# Mutational analysis of a minibinder against BolA

The target was the protein BolA from Hexapoda.

Target sequence: MATRVLRIRTLMQGPLSASHVDIINESHMHGVPPDSETHLKVVVVSPQFDGLSLLKRHQKVQELLKEELESGLHALSIIAKTEAEWAKMSGPVDPSPKCMGGFGK

Starting binder sequence: EKLIFQEEYKDKNGNMLYALEVYREPNGRYRISLIDEETSEGVTLPVPPEKEIKSRKEAKRFIKRKFKKYFKEHGQEELFKKIFNQ

The predicted pose of the binder on its target:
Amino acid sequence: MATRVLRIRTLMQGPLSASHVDIINESHMHGVPPDSETHLKVVVVSPQFDGLSLLKRHQKVQELLKEELESGLHALSIIAKTEAEWAKMSGPVDPSPKCMGGFGK
Amino acid sequence: EKLIFQEEYKDKNGNMLYALEVYREPNGRYRISLIDEETSEGVTLPVPPEKEIKSRKEAKRFIKRKFKKYFKEHGQEELFKKIFNQ
Repeated sequence: MATRVLRIRTLMQGPLSASHVDIINESHMHGVPPDSETHLKVVVVSPQFDGLSLLKRHQKVQELLKEELESGLHALSIIAKTEAEWAKMSGPVDPSPKCMGGFGK
Repeated sequence: EKLIFQEEYKDKNGNMLYALEVYREPNGRYRISLIDEETSEGVTLPVPPEKEIKSRKEAKRFIKRKFKKYFKEHGQEELFKKIFNQ
């Protein structure tokens, strides 16, 4: 049985052509079992974001994930970057996006 | 889906800081999003299928309540006040 994290990763890597995907389970912050997949942060890098406003990037991800949003996902945080933006932030050898700031930082 | 309502929060120079959006899905459900222009991070919160929103004023109150809960759980109540009490 595929987990929600696996299903989201598949959608980002396939239809969205993501070159980088990191999915962080934040459920432990919300008073539910820590392995619940109800509160997720998705960091996604894709060439499909080139030329799109932030609003359009988020809409694109949300549309792909609407079934998850309707079936047990209580909160979805999205960081949607172009490949150029990602390269500027991390460099080729940097690890996962855990160094990304939180909302409003 | 259809965007039914959007608000933008801007700094004193007119640069967008946050965007709040409400969508209506084809199945009649609502989805609400808050997007931070500076960090590129956005948060989307689904609305329960039984929730009916009868007016724009009711929508804004419901949205504010949902994000207050979200930010409180993330330890970010001051950020909530900054965004929603401008």

All structures and binding outcomes described here were computed predictions, with no experimental measurements behind them.

## Y23→F + L34→P + E41→R

Engineered into the starting design, Y23→F + L34→P + E41→R greatly loosened predicted binding. No reliable pose emerged. Originally, binder Y23 hydrogen-bonded to target Q59, L34 lay against target F103, and E41 formed a salt bridge with target K41. Losing a hydroxyl, placing proline in a strand and reversing a charge could each have contributed.

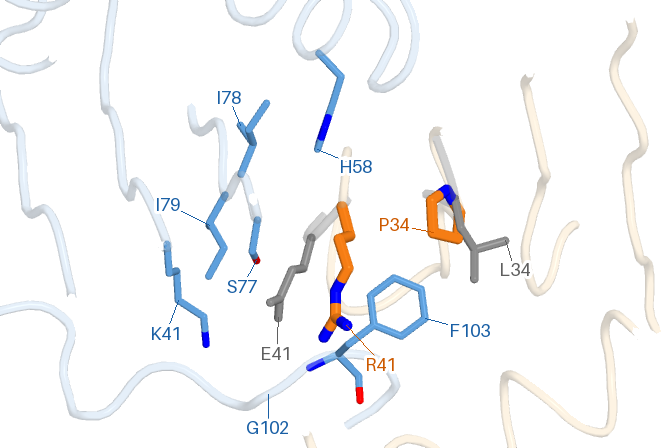
E41→R and L34→P overlaid on the earlier pose near target K41 and F103, with old side chains gray, new ones orange and target residues blue. Each close-up shows one of several predicted models, with close polar atoms joined by dashes; the description keeps to bonds found in a majority of the models.

## E21→S + R31→E + L79→V

The outcome of E21→S + R31→E + L79→V was no real change in predicted binding. Binder position 21 remained peripheral, position 31 lost its hydrogen bond to target Q62, and V79 kept target F103 but not G104. A like-charge approach between binder E25 and target E70 also disappeared, perhaps offsetting these losses. The starting design was retained.

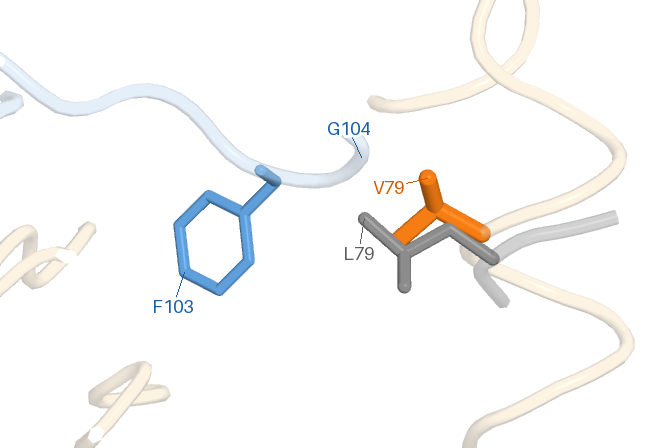
L79→V beside target F103 and G104.

## N27→L + I35→Q + G42→H

The prediction for N27→L + I35→Q + G42→H was much weaker binding. The variant could not be placed reliably. Binder N27 had hydrogen-bonded to target E70, I35 had rested on target L55 and H58, and G42 had paired with the backbone of target I78. Histidine may have crowded that strand pairing, although its effect was not isolated.

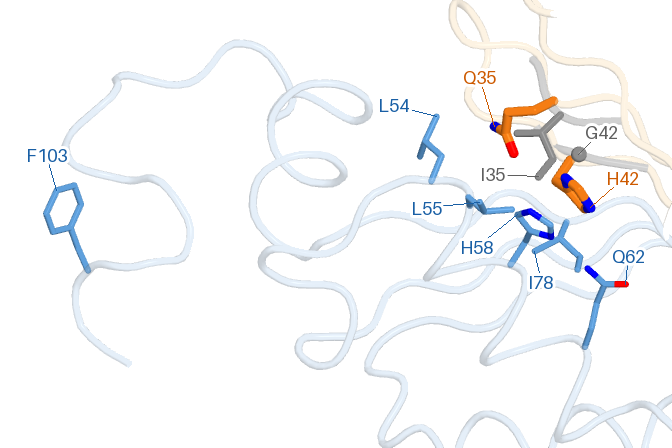
G42→H and I35→Q with target L55, H58 and I78.

## S40→D

Next came S40→D, which left modelled binding essentially alone and was not kept. In the binder's fourth strand, aspartate turned a hydrogen bond with target K81 into a salt bridge, but also approached target E85. Attraction and repulsion plausibly cancelled.

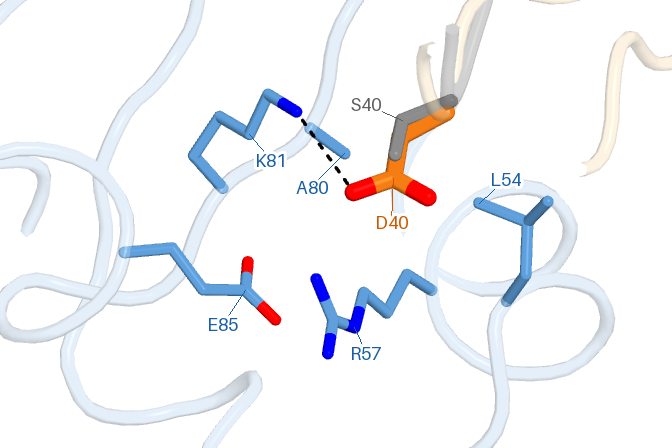
S40→D near target K81 and E85.

## S40→W + E41→R + H74→F

The S40→W + E41→R + H74→F variant looked like a worse binder than the running best in the predictions. The pose shifted, with binder W40 now pairing with the backbone of target I78. Binder R41 lacked the salt bridge to target K41, and F74 lost the histidine's contacts with target E26, M29 and H30. Any of these changes could have been responsible.

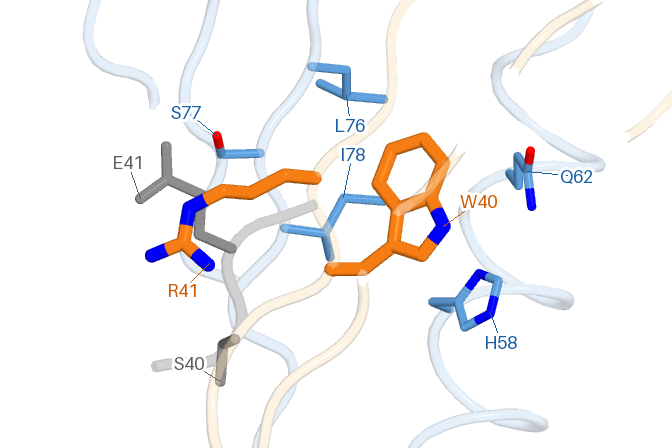
S40→W and E41→R near target H58, S77 and I78, with the old binder overlaid on the new pose.

## E25→M

What E25→M did to predicted binding was strengthen it. Glutamate in the binder's second strand had sat near the similarly charged target E70, whereas methionine nestled against target L69 and E70. Exchanging repulsion for nonpolar contact probably explained the gain, which came even though binder L34 and D36 lost contact with target F103. This variant became the running best.

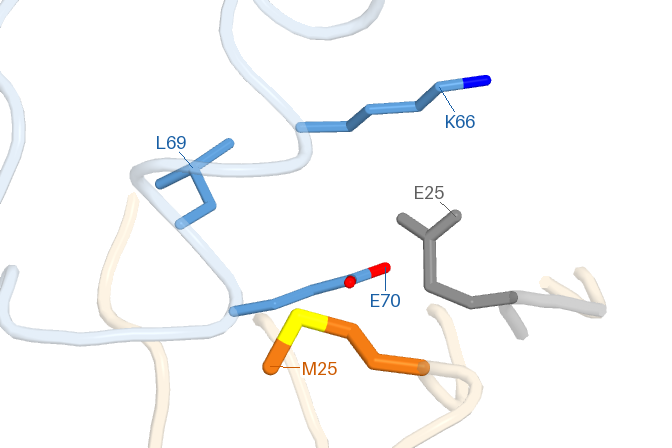
E25→M beside target K66, L69 and E70.

## I35→L + L45→D

Introduced into the running best, I35→L + L45→D sharply loosened predicted binding. Binder L35 kept target L54 and L55 but lost H58, while D45 set a carboxylate against target A75. Shielding a charge from water beside a methyl group was probably costly, though the mutations were not tested separately.

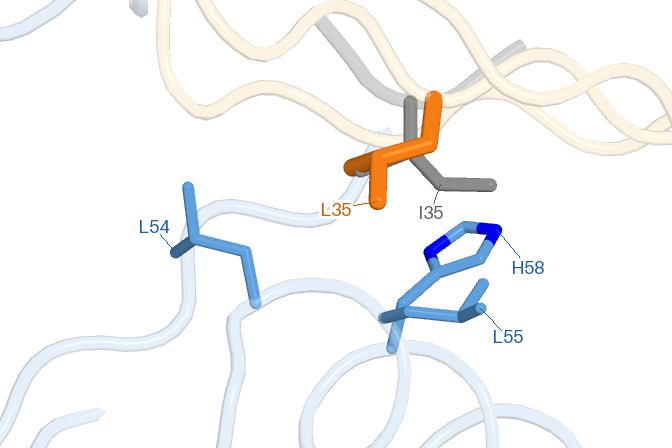
I35→L with target L54, L55 and H58.

## L45→W

The outcome of L45→W was a loss of predicted binding. Tryptophan still touched target A75, but hydrogen bonds from binder T44 to target Q62 and from binder E73 to target H30 disappeared. The bulky ring may have disturbed the seating of the fourth strand.

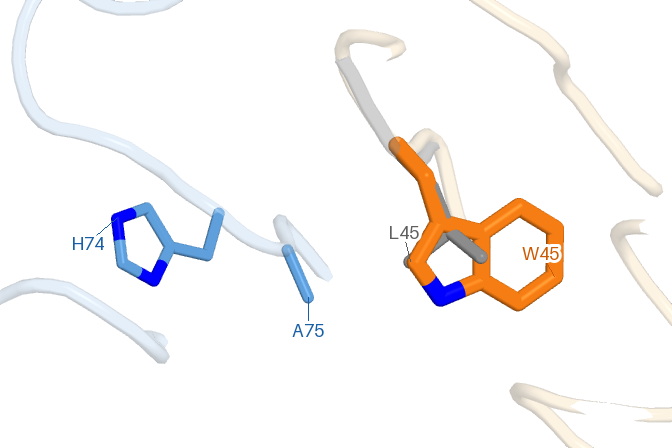
L45→W beside target H74 and A75.

## I35→V + Y70→M

The calculations suggested that I35→V + Y70→M weakened binding. The shorter binder V35 no longer reached target L55, and M70, in the binder's first helix, lost the tyrosine's contact with target H30. Either loss of packing could have mattered.

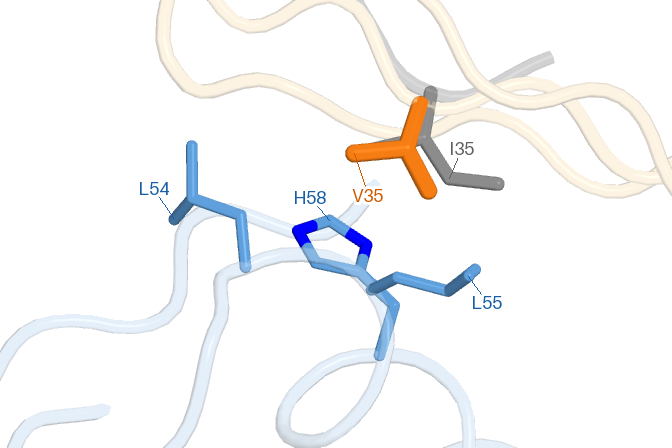
I35→V with target L54, L55 and H58.

## E38→D + Y70→R

The next variant carried E38→D + Y70→R, which worsened modelled binding. Binder loop position 38 made no lasting target contact in either form. Arginine at position 70 lost target H30, as did binder E73, suggesting that the first helix had become less well seated.

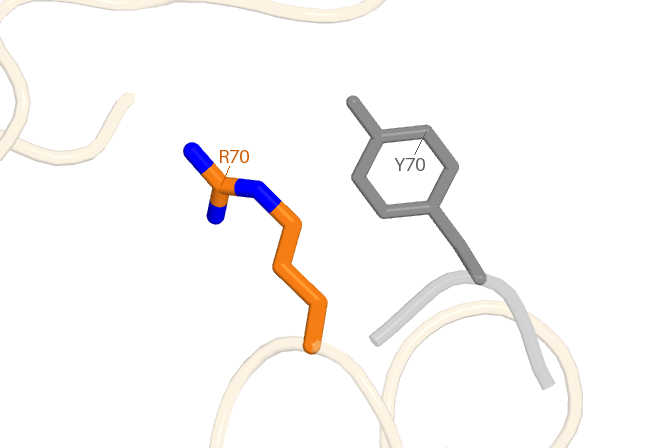
Y70→R, with the old binder overlaid on the new pose and no target residue near enough to draw.

## K2→E + D36→S

The K2→E + D36→S variant looked like a better binder than the running best in the predictions, and replaced it. Binder position 2 stayed off the interface, and position 36 only grazed target L54 before and after. Binder T44 gained contact with target L69, but the contacts did not clearly explain the improvement.

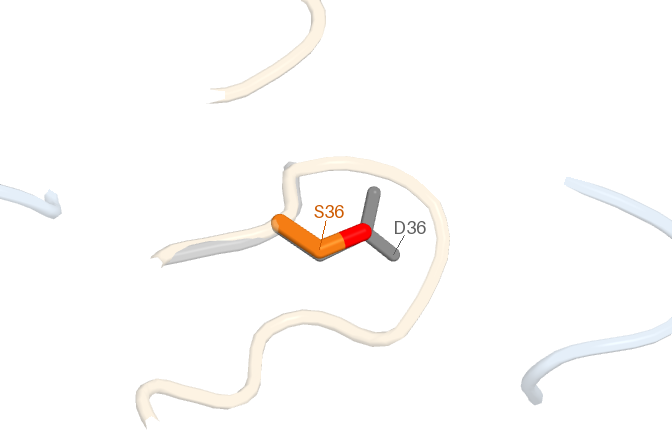
D36→S, with no target residue near enough to draw.

## L45→V

What L45→V did to predicted binding was weaken it severely. Binder L45 had rested on target A75, whereas valine only brushed target H74 and A75. Taken with the tryptophan result, this implied that the site required leucine's reach and shape, beyond mere hydrophobicity.

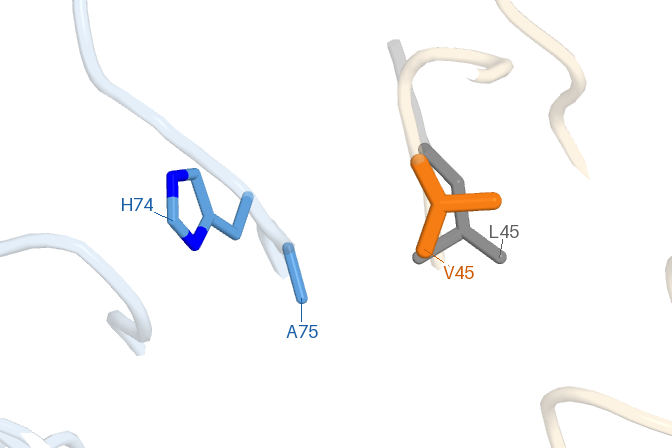
L45→V near target H74 and A75.

## E8→A + L45→S + Y70→W

Built into the running best, E8→A + L45→S + Y70→W loosened predicted binding. Binder A8 lost target L55, and position 70, already marginal in this pose, remained so. Binder S45 traded packing against target A75 for a hydrogen bond to the backbone of target H74, perhaps only partial compensation for losing leucine.

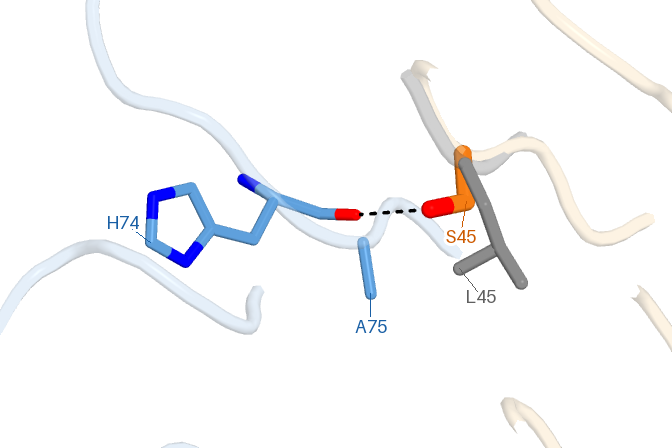
L45→S beside target H74 and A75.

## E1→M + Y30→L + E73→A

The outcome of E1→M + Y30→L + E73→A was a gain in predicted binding, and all three were carried forward. Binder E1 had lain near the negatively charged target E63; methionine packed against target Q62 and E63 and hydrogen-bonded to the latter through its backbone. Binder position 30 stayed off the interface, and A73 gave up a hydrogen bond to target H30. Relief of repulsion was a plausible cause, although no variant isolated it.

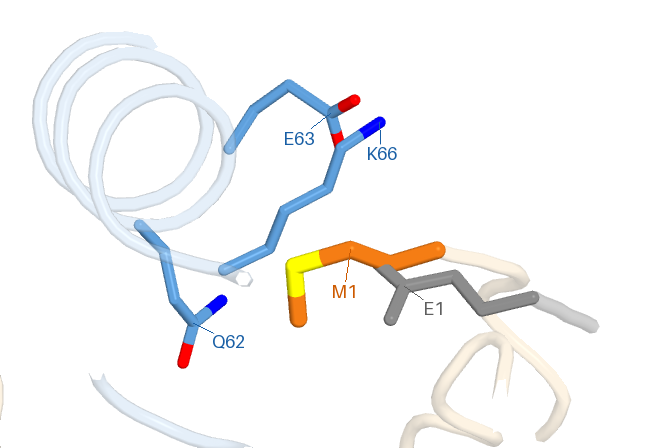
E1→M with target Q62, E63 and K66.

## V43→Q

The prediction for V43→Q was weaker binding. Both side chains touched target S77 from the fourth strand, but binder M1 and N27 lost hydrogen bonds to target E63 and E70, respectively. Valine's preference for β-strands may have helped hold the binder in position.

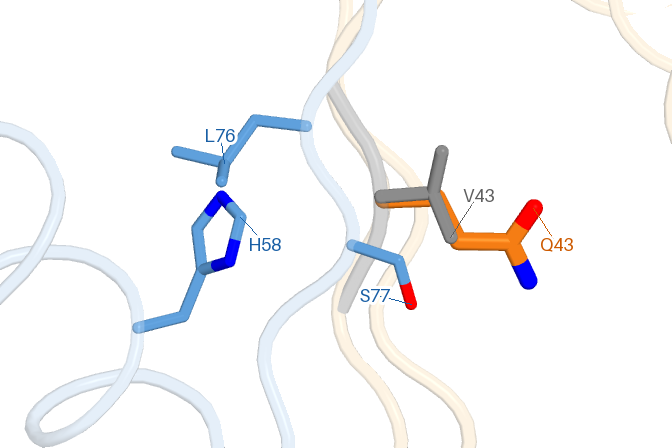
V43→Q near target H58, L76 and S77.

## E21→K + R31→Q + E37→M

Another variant combined E21→K + R31→Q + E37→M, which greatly worsened modelled binding. Binder K21 lost the hydrogen bond to target Q59, and Q31 lost that to the backbone of target H74. Binder M37 added contact with target L55, but the pose shifted and binder E8 and M16 left that residue. Since positions 21 and 31 had tolerated other mutations earlier, the lost bonds alone may not explain the decline.

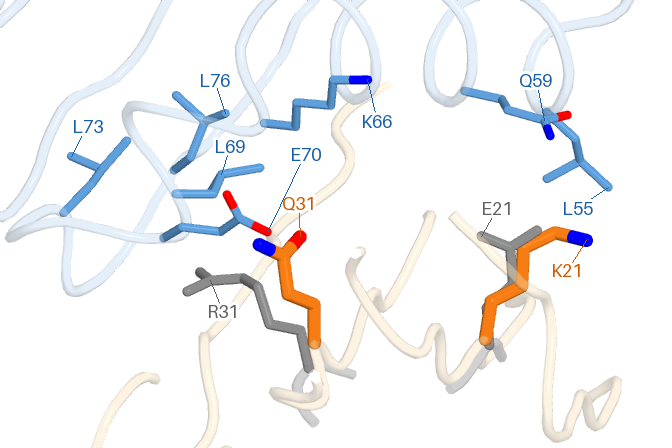
R31→Q and E21→K with target L55, Q59 and L69.

## I35→T + E41→L

The I35→T + E41→L variant looked like neither a better nor a worse binder in the predictions, and was not kept. Binder T35 preserved contact with target L54, L55 and H58 and added a hydrogen bond to H58, while binder S33 lost its own. Binder L41 kept target I79 but lost the hydrogen bond to target S77. Gains and losses apparently balanced.

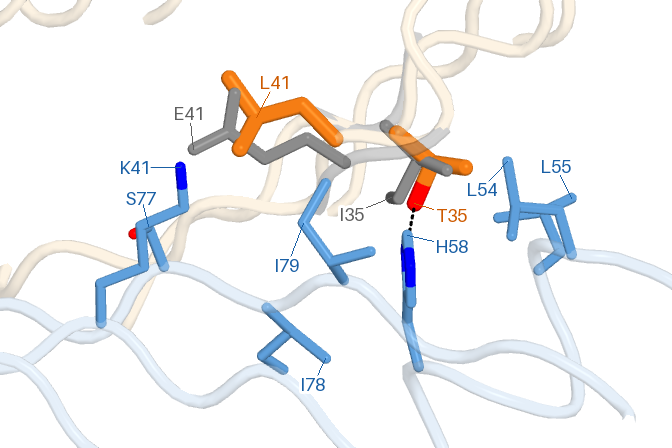
I35→T and E41→L with target L55, H58, S77 and I79.

## The final design and the target's preferences

The best design carried E1→M + K2→E + E25→M + Y30→L + D36→S + E73→A. It was predicted to bind far better than the starting design, with a confidently modelled interface.

Final sequence: MELIFQEEYKDKNGNMLYALEVYRMPNGRLRISLISEETSEGVTLPVPPEKEIKSRKEAKRFIKRKFKKYFKAHGQEELFKKIFNQ

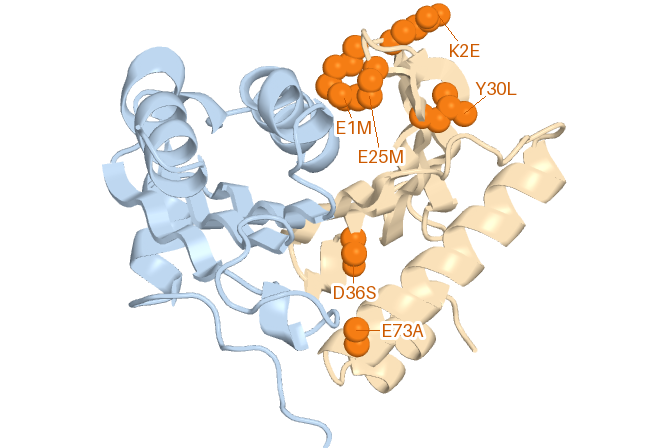
The final complex, with the target pale blue, the binder pale orange and mutated side chains as orange spheres.

The predictions favored a binder whose fourth strand extended the target's sheet, with binder G42 and T44 pairing with target I78 and L76. Along that strand, single mutations supported valine at position 43 and leucine at position 45, against target A75. Every variant replacing that leucine fared worse.

Across the target's helical surface, the predictions favored methionine over glutamate at binder position 25, near target E70, and possibly at position 1, near target E63. Combined mutations suggested, less firmly, a β-branched residue at binder position 35 that reached target L54, L55 and H58, as isoleucine and threonine did. Polar binder residues E21, Y23, S33 and T44 supplied hydrogen bonds to target Q59 or Q62, while binder Y70 and H74 met target H30.

The predictions argued against acidic side chains facing the target's helical glutamates. Arginine at binder position 41, histidine at 42, proline at 34 and replacements of Y70 appeared only in poorer variants, although always alongside other mutations.